# Nanobody variants against a BolA-like protein

The target was a BolA-like protein from Thiotrichales.

Target sequence: MTKEQLKDILENSLKNCSADVQSDDNVHFSATIIAEEFNDMPSKVKRQQLVYSKINKYILSGELHAIAMKTIATNEVK

Starting nanobody, numbered sequentially rather than by an antibody scheme: EVQLVESGGGLVQAGGSLRLSCAASGFTSDYYVDGWYRQAPGKQRVVVASIDTDGSTYYANSVKGRFTISRDNAKNTVYLQMNSLKPEDTAVYYCARRAFSGEYEYSSWGQGTQVTVSS

All structures and binding outcomes described here were predicted by a model, and none was measured in an experiment.

## CDR2 and the helix bearing target L60

Mutant 1 combined D30->P and D52->E. Binder D30, in CDR1, had only grazed target V45 and Q49, whereas D52, in CDR2, had hydrogen-bonded to target N56 and rested against L60. The binder ended up with far worse predicted binding than the starting design, which remained the incumbent, or best design so far. The model could not place the mutant reliably. The longer glutamate may have overshot its partner, or proline may have distorted CDR1.

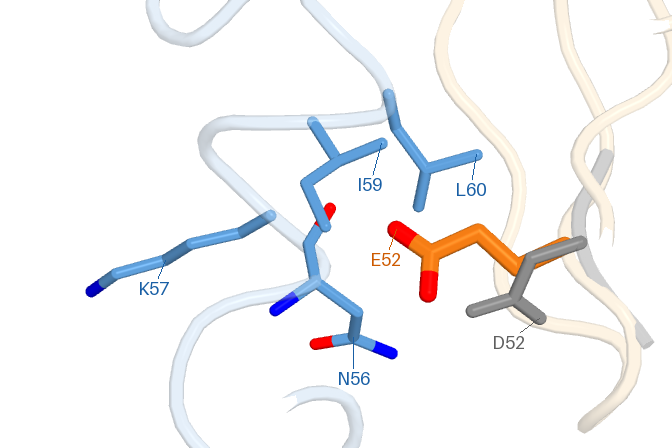
D52->E overlaid on the earlier pose near target N56, K57, I59 and L60, with the old side chain gray, the new one orange and target residues blue. Here and below, any dashes link polar atoms that lie close in one sampled model; some don't hold up in repeat predictions, and the text doesn't count them.

Mutant 2 carried I51->R and Y58->G in CDR2. Binder I51 had brushed target L60, and Y58 had lain against target L60 and S61. Modelling suggested far poorer binding, and no dependable pose emerged. Glycine removed a ring that had covered a hydrophobic leucine, a plausible cost, although arginine could also have disturbed the loop's own packing.

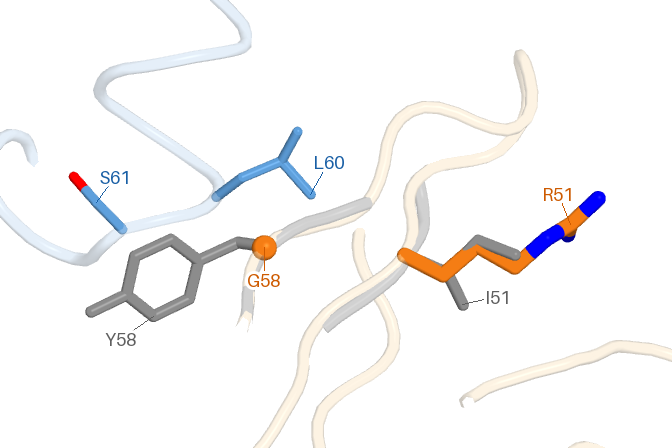
Y58->G and I51->R overlaid on the earlier pose, beside target L60 and S61.

Mutant 3 introduced S56->N and Y104->G. Binder S56 had hydrogen-bonded to target N56, while Y104, in CDR3, had made no lasting contact. Once both mutations were made, the binder was predicted to grip more tightly, and it became the incumbent. The new asparagine only skimmed target N56 and L60, binder D52 lost its hydrogen bond to target N56, and G104 lightly touched target I67 and A68. These contacts did not explain the gain.

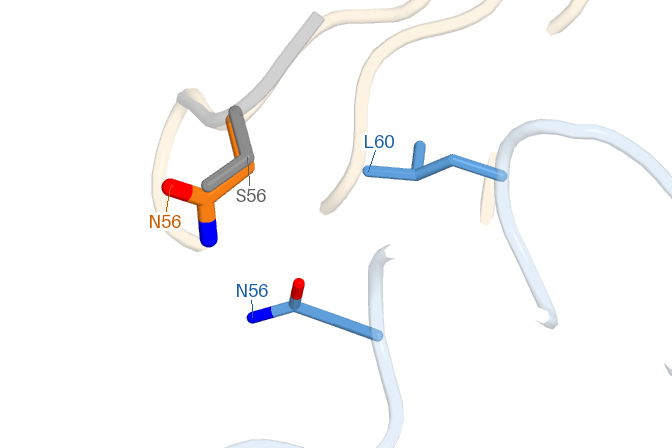
Binder S56->N beside target N56 and L60.

## The target's exposed backbone and adjoining helix

Mutant 4 paired S50->V with R98->K. Both original residues had hydrogen-bonded to the target's backbone, S50 at L60 and R98 at I59, L64 and H65. With these mutations, the binder was expected to bind far less tightly, and its position became uncertain. Valine has no hydroxyl, and lysine cannot span backbone carbonyls as arginine's broad guanidinium group can, so either loss could have been responsible.

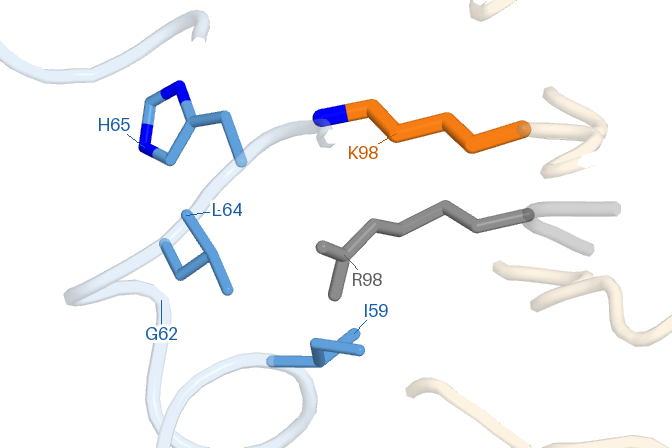
R98->K beside target I59, G62, L64 and H65.

Mutant 5 combined D54->F with the reversion N56->S. Binder D54 had lacked a steady partner, and binder N56 had only grazed target N56 and L60. Given this pair, the model expected improved binding, and the mutant became the incumbent, retaining G104. F54 lay against target Q49, Y52 and S53. Binder S56 and D52 both regained hydrogen bonds to target N56, and D52 packed against target L60. The ring probably buried more of the helix while serine restored the polar contacts, but their contributions were not separated.

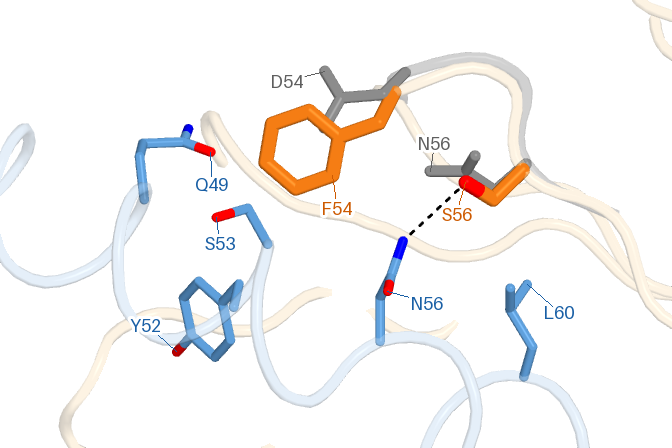
Binder D54->F and N56->S with target Q49, Y52, S53, N56 and L60.

Mutant 6 carried R98->F and S101->Y in CDR3. Binder R98 had bonded to the target backbone at I59, L64 and H65, and S101 had brushed target Q48 and Y52. Predicted binding ended up far worse, with no trustworthy pose. A phenyl ring cannot donate hydrogen bonds to carbonyls, which made the loss of arginine the likelier cause.

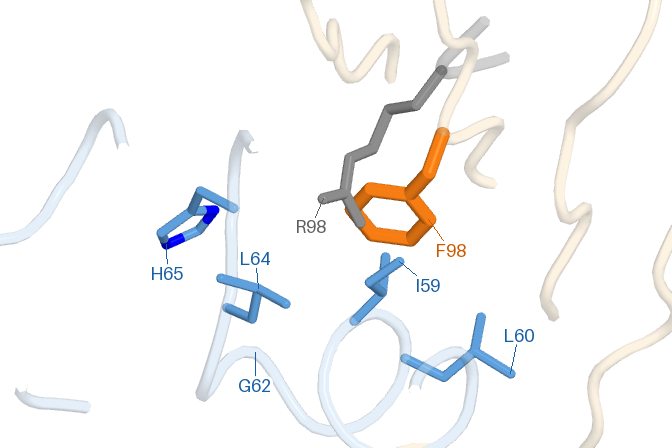
R98->F among target I59, L60, G62, L64 and H65.

## The surface around target Y52

Mutant 7 introduced F100->I and G102->W. Binder F100 had packed against target Y52 and I59, while the backbone of G102 had hydrogen-bonded to target Y52 and the backbone of M69. The calculation pointed to far poorer binding. I100 kept only the contact with target Y52, and W102 merely grazed target A68, without the backbone bonds. Tryptophan probably prevented the close approach that glycine allowed, and isoleucine may have filled the hydrophobic patch less well.

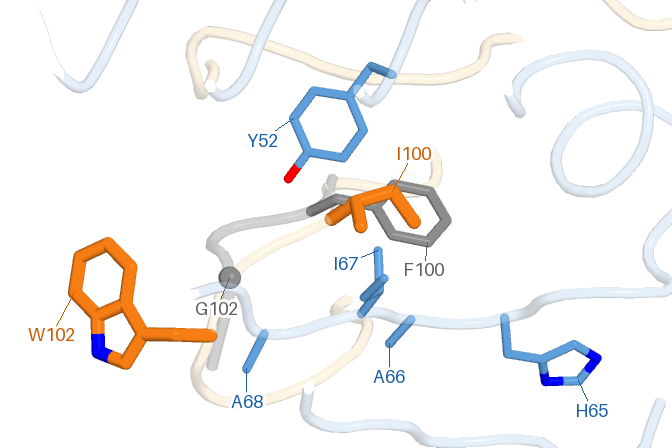
G102->W and F100->I near target Y52 and H65 through A68, with the old binder overlaid on the new pose.

Mutant 8 paired F54->G with S101->Y. Binder F54 had covered target Q49, Y52 and S53, and S101 had lightly touched target Q48 and Y52. Once mutated, the binder was predicted to hold the target more loosely than the incumbent did. G54 made no stable contact, Y101 touched the same residues as lightly as serine had, and binder Y31 lost its packing against target I59. Uncovering the helix was the most plausible cost.

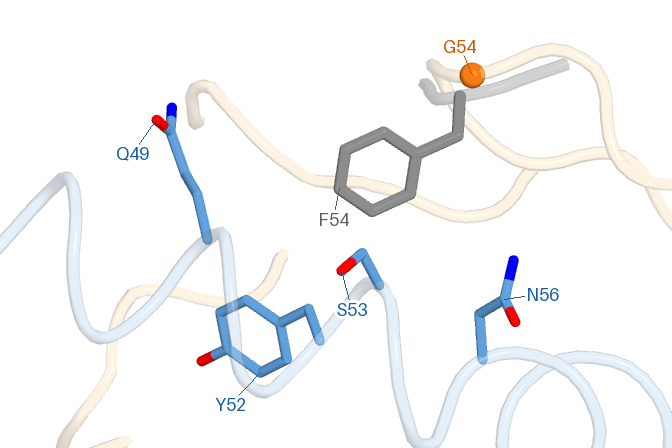
F54->G beside target Q49, Y52, S53 and N56.

Mutant 9 combined Y31->M and F100->Y, replacing two binder rings that had each rested on target Y52 and I59. With this pair, binding was expected to be much weaker. M31 lay against target Q48, Q49 and Y52, while Y100 kept only target I59. Target Y52 gained packing from binder V33 and a hydrogen bond from D52, but lost its bond to G102. Binder S50 gained packing on target L60, F54 left target S53, and S56 lost its bond to target N56. The original rings may thus have set the alignment of the wider interface.

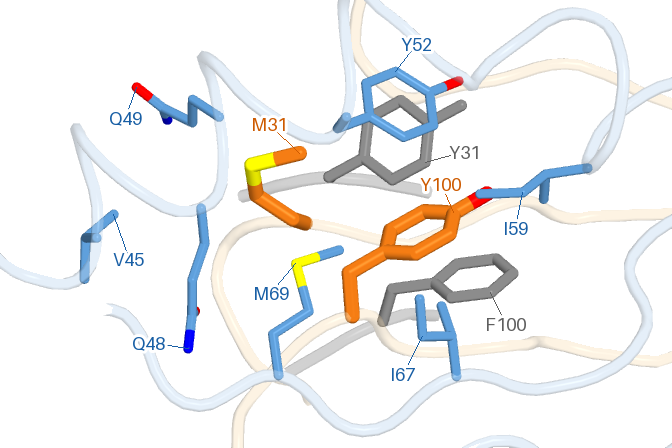
F100->Y and Y31->M with target residues including Q48, Q49, Y52 and I59.

Mutant 10 carried D52->V and G102->S. Binder D52 had engaged target N56 and L60, and the G102 backbone had bonded to target Y52 and M69. Given these mutations, the model expected greatly diminished binding and found no convincing pose. Valine could not replace aspartate's hydrogen bond, and even a small side chain at position 102 may have crowded the backbone pairing.

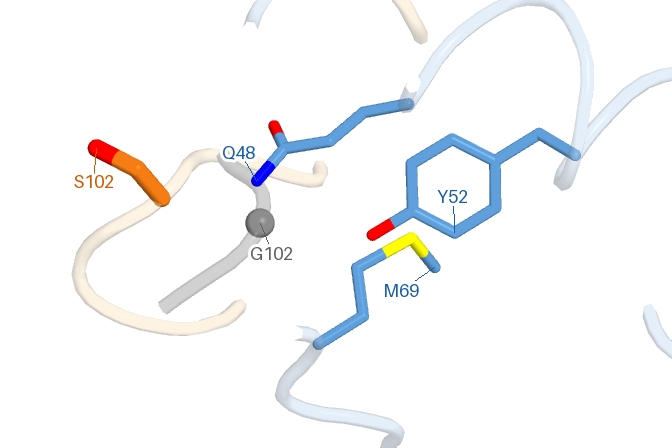
G102->S beside target Q48, Y52 and M69.

Mutant 11 introduced T57->P and S101->R. Both binder residues had made only glancing contacts, T57 with target L60 and S101 with target Q48 and Y52. The binder ended up far worse in predicted binding. P57 had no steady partner, and R101 grazed target D20, outside the usual site, which suggested that the binder had shifted. Proline may have strained CDR2, or the long, charged arginine may have fitted poorly.

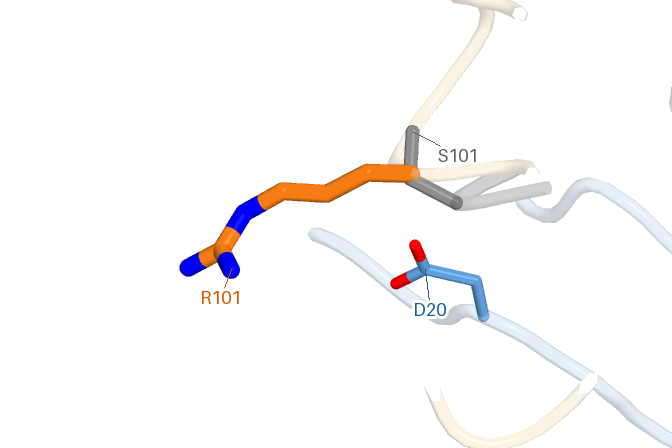
S101->R near target D20, with the old binder overlaid on the new pose.

## The target's strands and the neighbouring core

Mutant 12 paired S101->N with E105->Y. Binder S101 had skimmed target Q48 and Y52, and E105 had rested on target A66. Modelling suggested essentially unchanged binding, so mutant 5 remained the incumbent. N101 kept the same faint contacts, while Y105 packed against target H65 and A66. That extra contact brought no evident benefit in this combination.

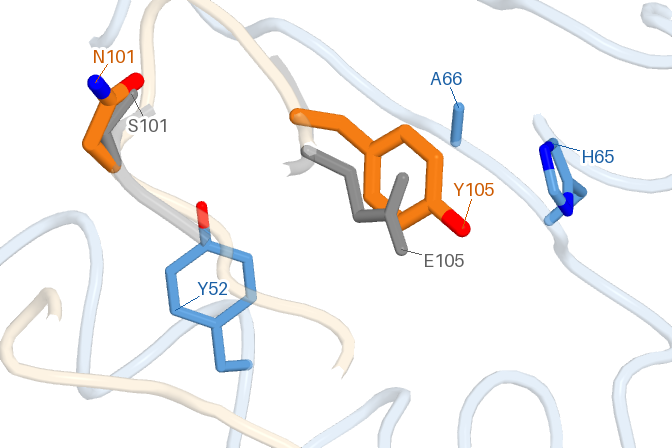
E105->Y and S101->N with target Y52, H65 and A66.

Mutant 13 combined Y31->K and R98->M. Binder Y31 had lain against target Y52 and I59, and R98 had bonded to the target backbone. Once both were replaced, the predicted grip was far looser than the incumbent's, and no reliable pose remained. Methionine lacked arginine's hydrogen-bond donors, and lysine brought a charge to a largely hydrophobic patch. Either could have accounted for the result.

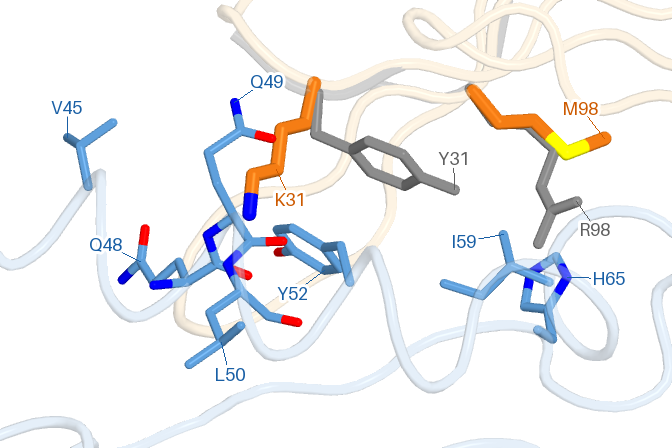
R98->M and Y31->K overlaid on the earlier pose, near target residues including Y52, I59 and H65.

Mutant 14 carried S101->Y and E105->Y, again replacing light contacts with target Q48 and Y52 and packing against target A66, respectively. With both tyrosines, the binder was expected to bind more tightly, and it became the incumbent. Y105 spread across target H28, A66, I67 and A68, although Y101 still only brushed target Q48 and Y52. Binder S50, R98 and F100 gained packing against target L60, I59 and I67, respectively.

Mutants 12 and 14 differed only at position 101, so tyrosine was preferred to asparagine there when Y105 was present. Since Y101 had little contact of its own, it may have acted by shaping CDR3 so that Y105 lay across the strands.

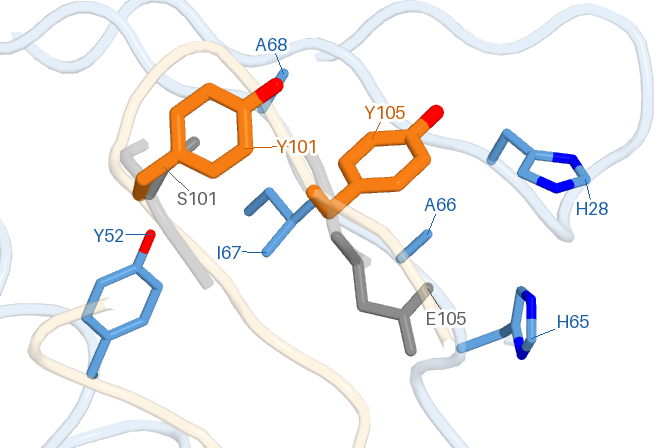
E105->Y and S101->Y with target H28, Y52 and H65 through A68.

Mutant 15 introduced Y31->F and D52->G. Binder Y31 had packed against target Y52 and I59, and D52 had bonded to target N56 while touching L60. Given this pair, the model expected sharply diminished binding and could not settle on a pose. Phenylalanine preserved the ring, so losing aspartate seemed the likelier cause, though a role for the tyrosine hydroxyl was not excluded.

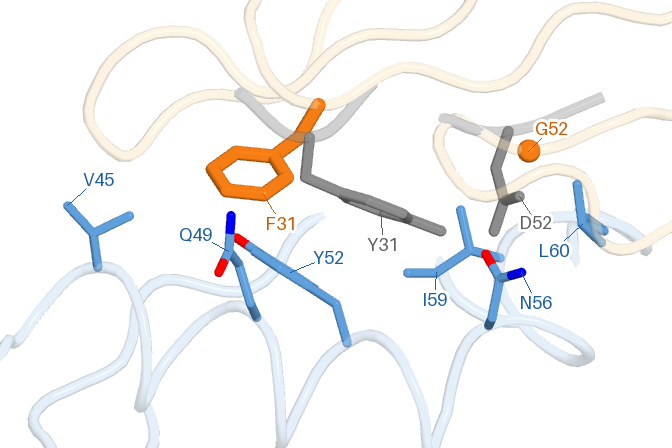
Y31->F and D52->G with target residues including Y52, N56, I59 and L60.

Mutant 16 paired F54->G with Y105->S. Binder F54 had covered target Q49, Y52 and S53, and Y105 had covered target H28 and A66 through A68. Predicted binding ended up far worse. G54 had no lasting contact, S105 only grazed target A66, and binder E103 lost its packing against target K70. The small residues probably left both surfaces exposed.

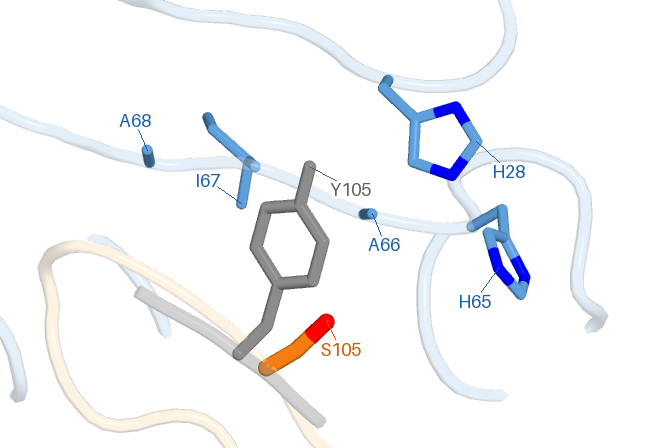
Y105->S beside target H28 and H65 through A68.

## The whole interface

The best design was mutant 14, which differed from the start by D54->F, S101->Y, Y104->G and E105->Y. Its predicted binding was far better than the starting design's, and its interface was modelled with confidence.

Final sequence: EVQLVESGGGLVQAGGSLRLSCAASGFTSDYYVDGWYRQAPGKQRVVVASIDTFGSTYYANSVKGRFTISRDNAKNTVYLQMNSLKPEDTAVYYCARRAFYGEGYYSSWGQGTQVTVSS

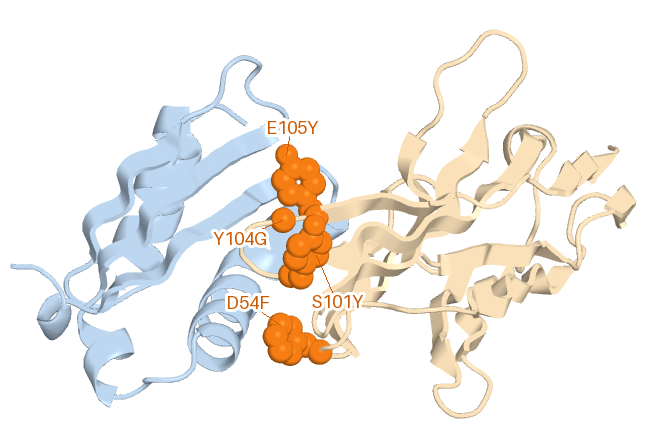
The final complex, with the target pale blue, the binder pale orange and side chains that differ from the start as orange spheres.

The predictions favored a binder that covered the target's hydrophobic residues and satisfied the polar groups beside them. Aromatic Y31 and F100 met target Y52 and I59, while V33 and Y58 covered target L60. Short polar side chains at binder D52 and S56 bonded to target N56. The target's backbone was engaged by the hydroxyl of S50, the guanidinium of R98 and the unobstructed main chain of G102.

Around this core, the predictions favored further rings: F54 on the target's helix and Y105 on its strands, the latter together with Y101. They disfavored mutants that replaced D52 or R98, added a side chain at G102, altered Y31 or F100, stripped the rings from positions 54, 58 or 105, or placed proline at 30 or 57. Because every mutant carried two mutations, these warnings were firmest for D52 and R98, where several different replacements all accompanied large predicted losses.